The target, a putative archaeal PIN-family toxin from a toxin-antitoxin system: MRVVVDTNVLISALVGHGKPRRLLTELLERHQIVSSPQMLAEFVEVMSREKFAEVGRSRLASFLSILVRRATIVSVKHTRRVIAQDPEDDMVLSTALKASASCIVSGDEHLLGLKSFRGVKIVTVEEMLETLGPRTAAS

The starting binder, a nanobody: QLQLVESGGGLVQAGGSMRLSCAASGFIRIRSIGWHRQAPGKQRELVAKISRGKTDYDDSVKGRFTISRDNTKNTVYLQMNSLKVEDTAVYYCAAMARYSGFTLDYWGQGTQVTVSS

The site is largely helical. On the target, nonpolar Ile11, Val46 and Phe52 lie among acidic Asp6, Glu42 and Glu45 and basic Arg49 and Lys51, with further polar surface at Asp86, Glu88, Asp108 and His110. Numbering is sequential along each chain and follows no antibody scheme. All structures and binding changes here are a model's predictions, not measurements.

Problem: Binder Ile28 in CDR1 rests against target Glu45, while Lys54 in CDR2 has no regular partner. What do I28V and K54R do?

Solution: The design comes out ahead in the prediction and becomes the baseline, the best so far, on which further substitutions are made. Val28 keeps the contact and adds backbone hydrogen bonds to target Glu45 and Arg80, while Arg54 stays unengaged. The smaller valine may let the backbone approach more closely.

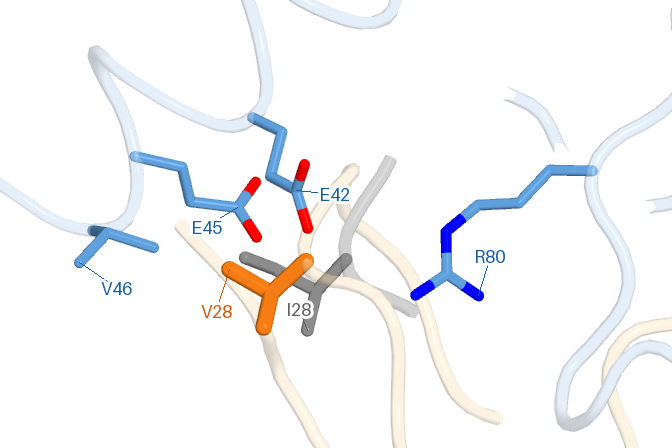
I28V, with the old side chain gray, the new one orange, and target Glu42, Glu45, Val46 and Arg80 blue. Here and below, any dashes link polar atoms that lie close in one sampled model; only those that persist from model to model count as bonds in the text.

Problem: In CDR3, Tyr99 contacts target Thr7, Asn8, Ile11 and Val46 and hydrogen-bonds to Glu42. Binder Ser100 grazes target Asn8 and Gly107. How do Y99S and S100D fare?

Solution: They are predicted to be strongly deleterious, and the binder cannot be placed reliably. Losing the well-embedded ring is a plausible cause.

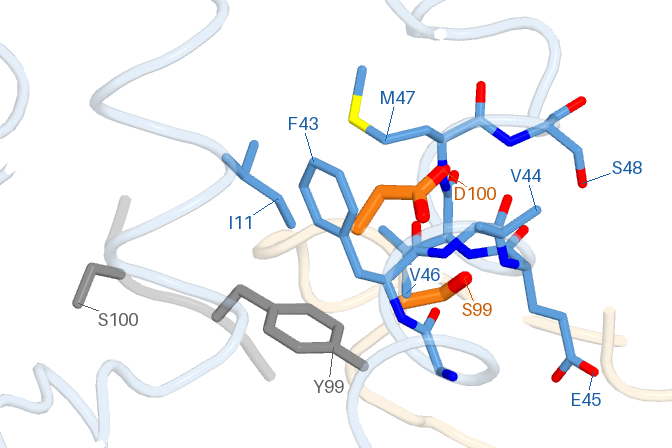
Y99S and S100D laid onto the baseline complex, near target Ile11, Glu42 and Val46.

Problem: CDR2's Arg52 skims target Ile83, Ala84 and His110, and binder Tyr99 hydrogen-bonds to target Glu42. What follows from R52S and Y99F?

Solution: A weaker binder is expected. Ser52 gains a hydrogen bond to target His110, but Phe99, lacking a hydroxyl, loses the bond to Glu42 and also leaves Ile11. Those losses may outweigh the gain.

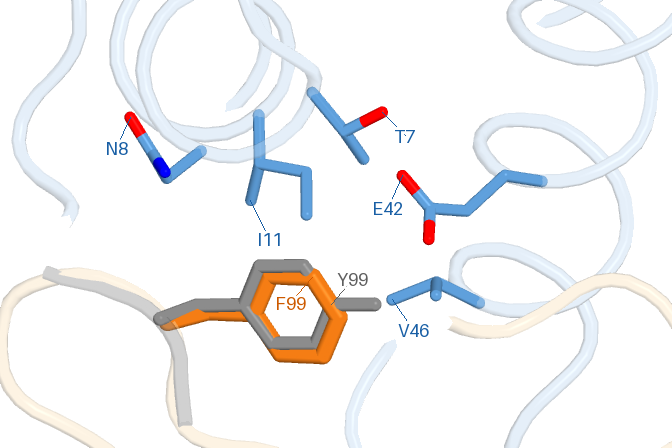
Y99F among target Thr7, Asn8, Ile11, Glu42 and Val46.

Problem: In CDR1, Gly26 makes a backbone hydrogen bond to target Arg80, and Ser32 brushes target Ile83. What about G26R with S32D?

Solution: The pair is computed to be highly unfavorable, and no dependable complex emerges. The loop may need glycine's flexibility, though the new charges could also matter.

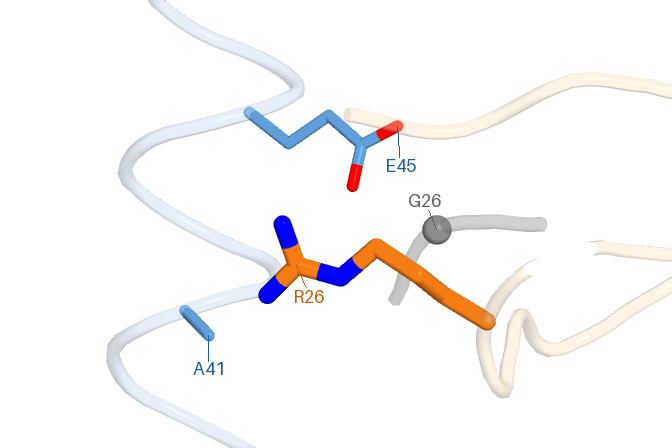
G26R beside target Ala41 and Glu45.

Problem: CDR1's Val28 hydrogen-bonds to target Glu45 and Arg80. Nearby, binder Arg31 forms salt bridges with target Asp108 and Glu109 and touches His110. How do V28I and R31S compare?

Solution: The design falls behind in the prediction. Ile28 lies against target Glu42 and Glu45 without the backbone bonds, and Ser31 makes no salt bridges. Either loss could be responsible.

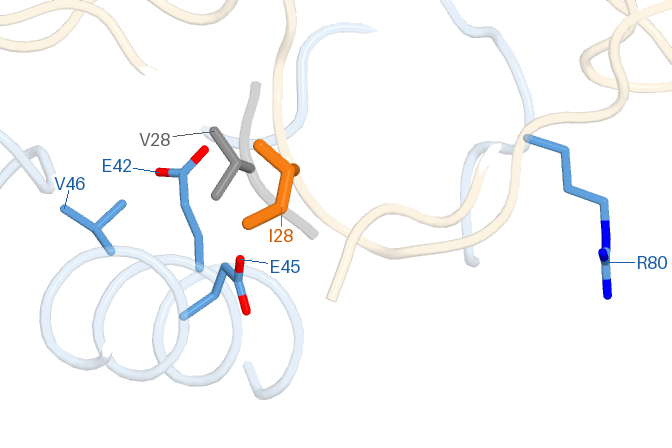
V28I with target Glu42, Glu45, Val46 and Arg80.

Problem: Binder Tyr99 spans target Thr7, Asn8, Ile11, Glu42 and Val46. What does Y99N do alone?

Solution: It is predicted to be severely deleterious, leaving the binder's position uncertain. A small polar side chain apparently cannot replace the ring's reach and nonpolar surface.

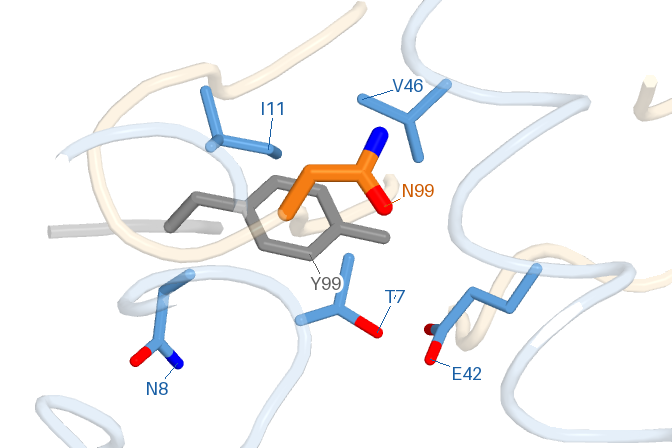
Y99N overlaid on the baseline complex, with target Thr7, Asn8, Ile11, Glu42 and Val46.

Problem: CDR1's Phe27 sits on target Ala41 and Glu42, its backbone bonded to Glu45. Binder Tyr99 and Ser100 both reach target Asn8. What comes of F27K, Y99H and S100N?

Solution: This is expected to be a much weaker binder, with no trustworthy placement. Replacing two large aromatic side chains probably removes too much nonpolar contact.

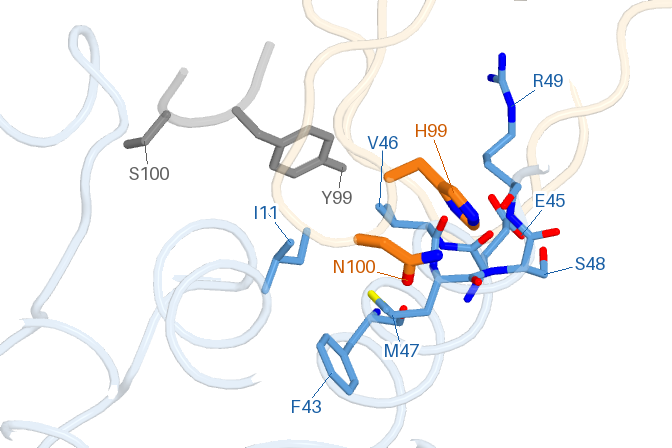
Y99H and S100N overlaid on the baseline complex, near target Ile11, Glu45 and Val46.

Problem: Phe102 in CDR3 lies against target Ile11, Lys51 and Phe52. What is the effect of F102Y?

Solution: It is predicted to be beneficial and joins the baseline. Tyr102 keeps target Ile11 and Phe52, while binder Arg52 and Ser100 gain hydrogen bonds to target His110 and Ser12, respectively. The added hydroxyl has no evident partner, so the benefit may be indirect.

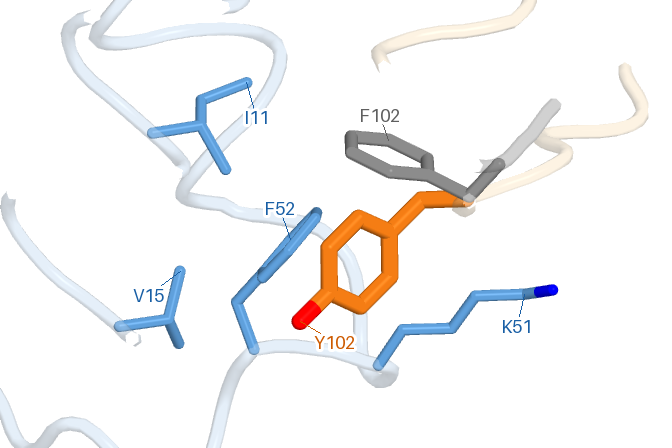
F102Y beside target Ile11, Val15, Lys51 and Phe52.

Problem: Binder Val28 bonds to target Glu45. In CDR3, Met96 has no lasting contact, and the Asp105 backbone bonds to target Arg49. How do V28I, M96Q and D105N fare?

Solution: They are computed to be unfavorable. Asn105 keeps its bond and Gln96 stays unengaged, but binder Ile28 and Leu2 lose backbone bonds to target Glu45. This again suggests that isoleucine fits less well.

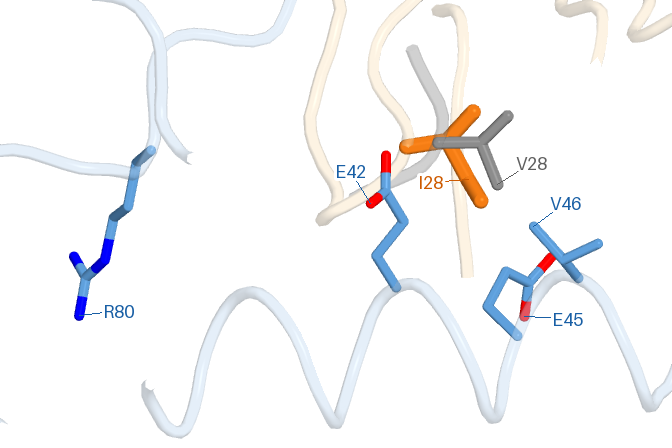
V28I near target Glu42, Glu45, Val46 and Arg80.

Problem: Binder Arg31 now only grazes target Ile83. In CDR3, Tyr102 touches target Ile11 and Phe52, and the Thr103 backbone bonds to target Lys51. What do R31K, Y102F and T103E do?

Solution: The design comes out far behind in the prediction. Phe102 retains the ring contacts, but neither Lys31 nor Glu103 holds the target. Losing the Lys51 bond may compound the loss of tyrosine.

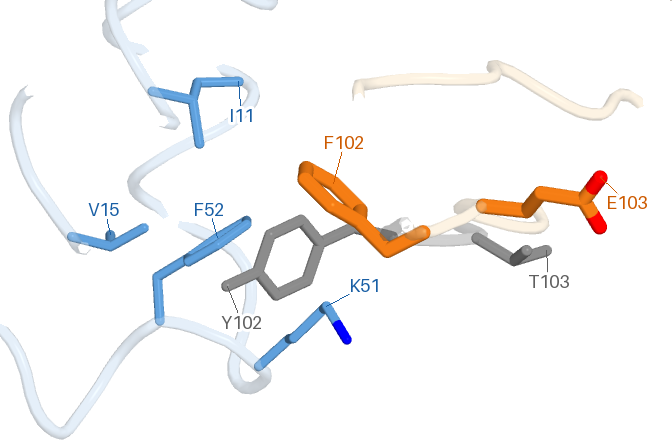
Y102F and T103E with target Ile11, Val15, Lys51 and Phe52.

Problem: CDR1's Arg29 forms salt bridges with target Asp6 and Glu42, though it sits near the like-charged Arg80. Binder Leu104 touches target Val46 and Arg49, and binder Asp105 bonds to the latter. What about R29L, L104V and D105Q?

Solution: A far weaker binder is expected. It docks differently, with Leu29 on target Ala84 and Asp89 and binder Val104 and Gln105 disengaged. Leucine cannot pair with acids, which may release an anchor.

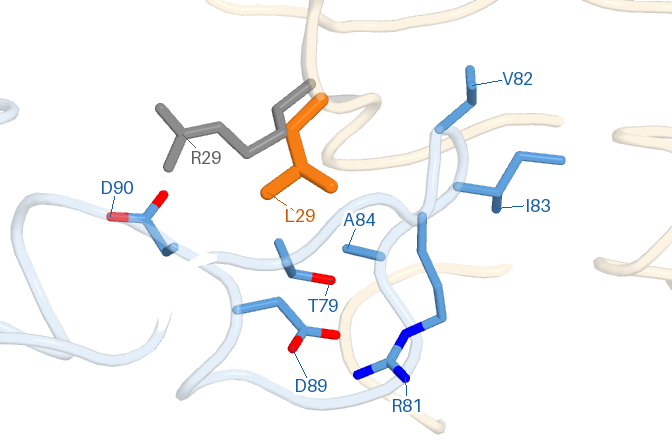
R29L near target Ala84 and Asp89, with the old binder laid onto the new arrangement.

Problem: Ala97 in CDR3 makes no consistent contact with the target. How does A97T fare?

Solution: It is predicted to be deleterious. Thr97 also has no partner, yet binder Arg52 loses its bond to target His110 and Tyr102 leaves target Ile11. The branched side chain may disturb the loop's shape.

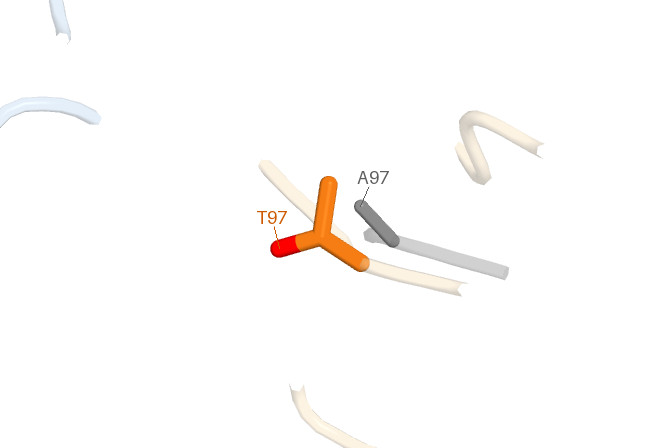
A97T, with no target residue close enough to draw.

Problem: Binder Asp105 hydrogen-bonds through its backbone to target Arg49. What happens with D105V?

Solution: It is computed to be very unfavorable, and no reliable docking results. A backbone contact does not explain this side-chain sensitivity, although valine might distort CDR3.

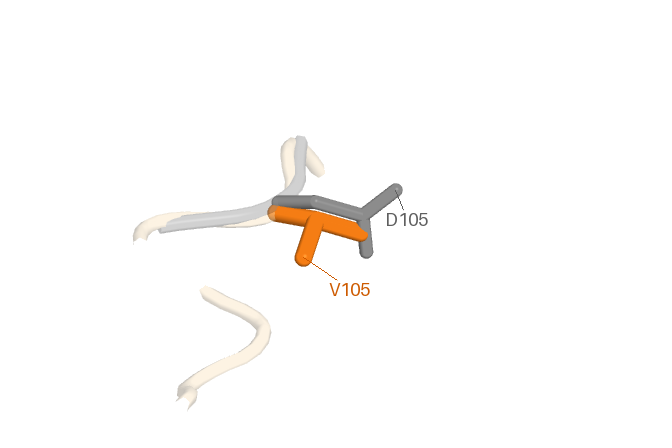
D105V overlaid on the baseline complex, with no target residue in drawing range.

Problem: CDR3's Ser100 hydrogen-bonds to target Ser12, while its neighbor Gly101 and CDR2's Ser51 lack regular partners. What do S51E, S100G and G101P do?

Solution: The design comes out far ahead in the prediction and becomes the baseline. Gly100 merely brushes target Asn8, and Glu51 and Pro101 remain unengaged. However, the binder shifts: Arg52 forms a salt bridge with target Asp108, and binder Arg29 and Ile30 reach target Glu88. Glycine and proline may favor a better turn, but no substitution is isolated.

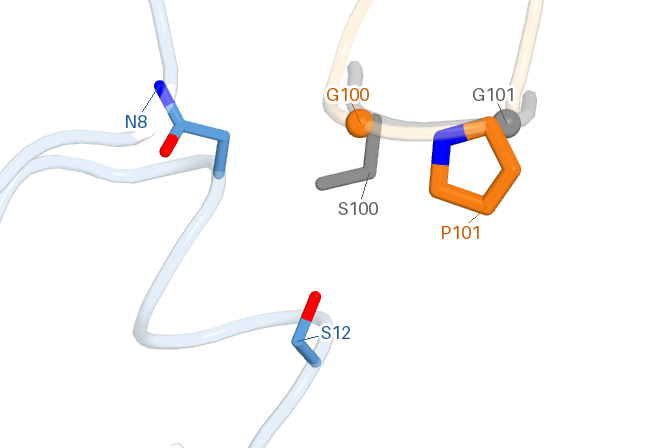
S100G and G101P near target Asn8 and Ser12.

Problem: Binder Gly26 now lightly touches target Glu45. What does G26Q do?

Solution: It is predicted to be strongly deleterious. Gln26 adds no contact, while binder Phe27 and Val28 lose their backbone bonds to target Glu45. Glycine probably permits the loop shape those bonds need.

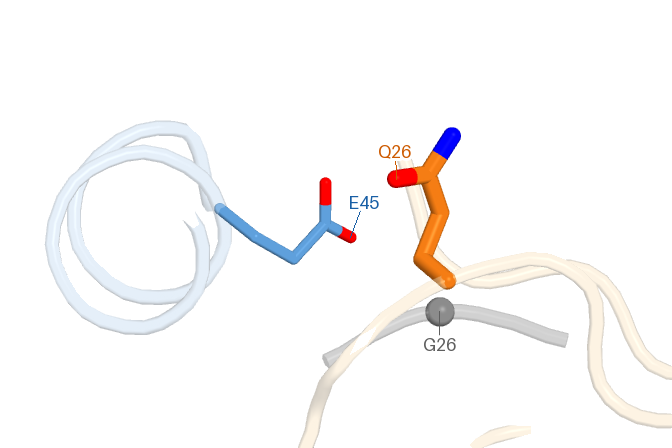
G26Q beside target Glu45.

Problem: Binder Arg52 pairs with target Asp86 and Asp108 and leans on His110. Binder Tyr102 contacts target Ile11, Lys51 and Phe52. How do R52Y and Y102M compare?

Solution: They are computed to be highly unfavorable. Tyr52 keeps only target His110, and Met102 loses its hold. Both the missing charge and the missing ring may contribute.

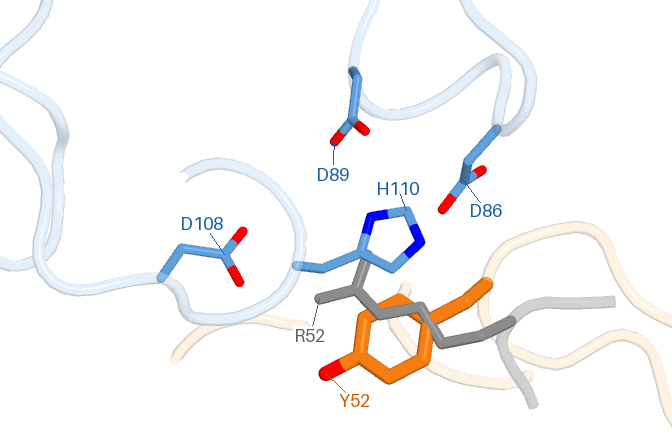
R52Y with target Asp86, Asp89, Asp108 and His110.

Problem: Binder Arg52 bridges two target acids, while Tyr99 and Tyr102 share target Ile11. What follows from R52N, Y99F and Y102R?

Solution: The prediction puts this design far behind. The binder shifts, Asn52 and Arg102 disengage, and Phe99 touches target Glu42 without a hydrogen bond. Charge pairing and nonpolar contact probably suffer together.

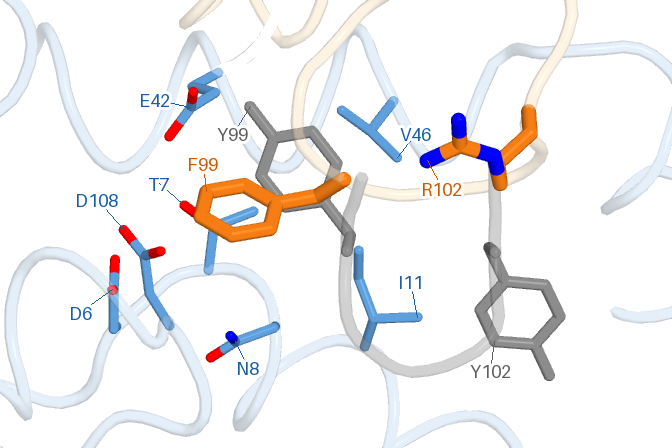
Y99F and Y102R near target Thr7, Asn8, Ile11, Glu42 and Asp108.

Problem: Binder Arg29 and Arg52 each pair with target acids, and CDR3's Tyr106 lies against and hydrogen-bonds to target Arg49. What comes of R29T, R52A and Y106W?

Solution: The design is expected to bind much more weakly. It shifts, Thr29 and Ala52 find no partners, and Trp106 only grazes target Arg49. The lost salt bridges are a likely factor.

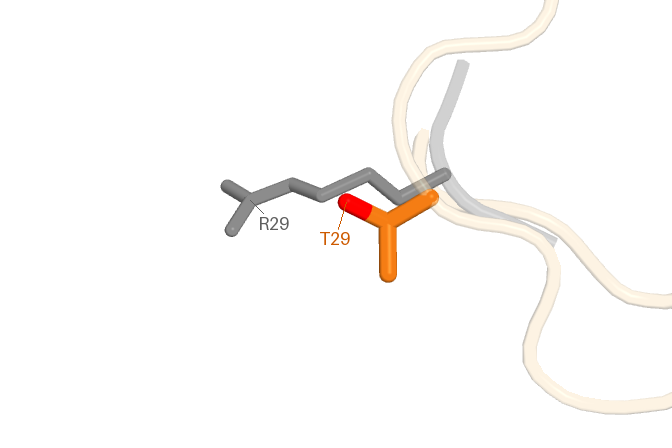
R29T, with the old binder laid onto the new arrangement and no target residue near enough to draw.

The best design, far ahead of the start in the prediction, carries I28V, S51E, K54R, S100G, G101P and F102Y: QLQLVESGGGLVQAGGSMRLSCAASGFVRIRSIGWHRQAPGKQRELVAKIERGRTDYDDSVKGRFTISRDNTKNTVYLQMNSLKVEDTAVYYCAAMARYGPYTLDYWGQGTQVTVSS

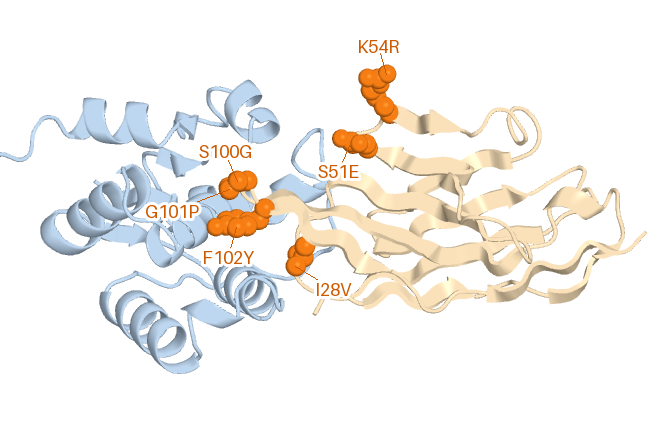
The final complex, with the target pale blue, the binder pale orange and the substituted side chains as orange spheres.

Against this target, the predictions favor arginines facing the acids: binder Arg29 for target Asp6 and Glu42, and binder Arg52 for target Asp86 and Asp108. They also favor aromatic side chains, with Tyr99 and Tyr102 around target Ile11, Phe27 on target Ala41 and Tyr106 on target Arg49, while nonpolar Leu104 covers target Val46. Among these positions, only 99 and 102 are tested singly.

Loop shape appears to matter as well. The predictions favor binder Gly26 and Val28, which seem to support backbone bonds to target Glu45, and Gly100 with Pro101, introduced alongside Glu51. They disfavor small polar residues at binder position 99, long side chains at 26, threonine at 97, valine at 105, and combinations that remove Arg29 or Arg52.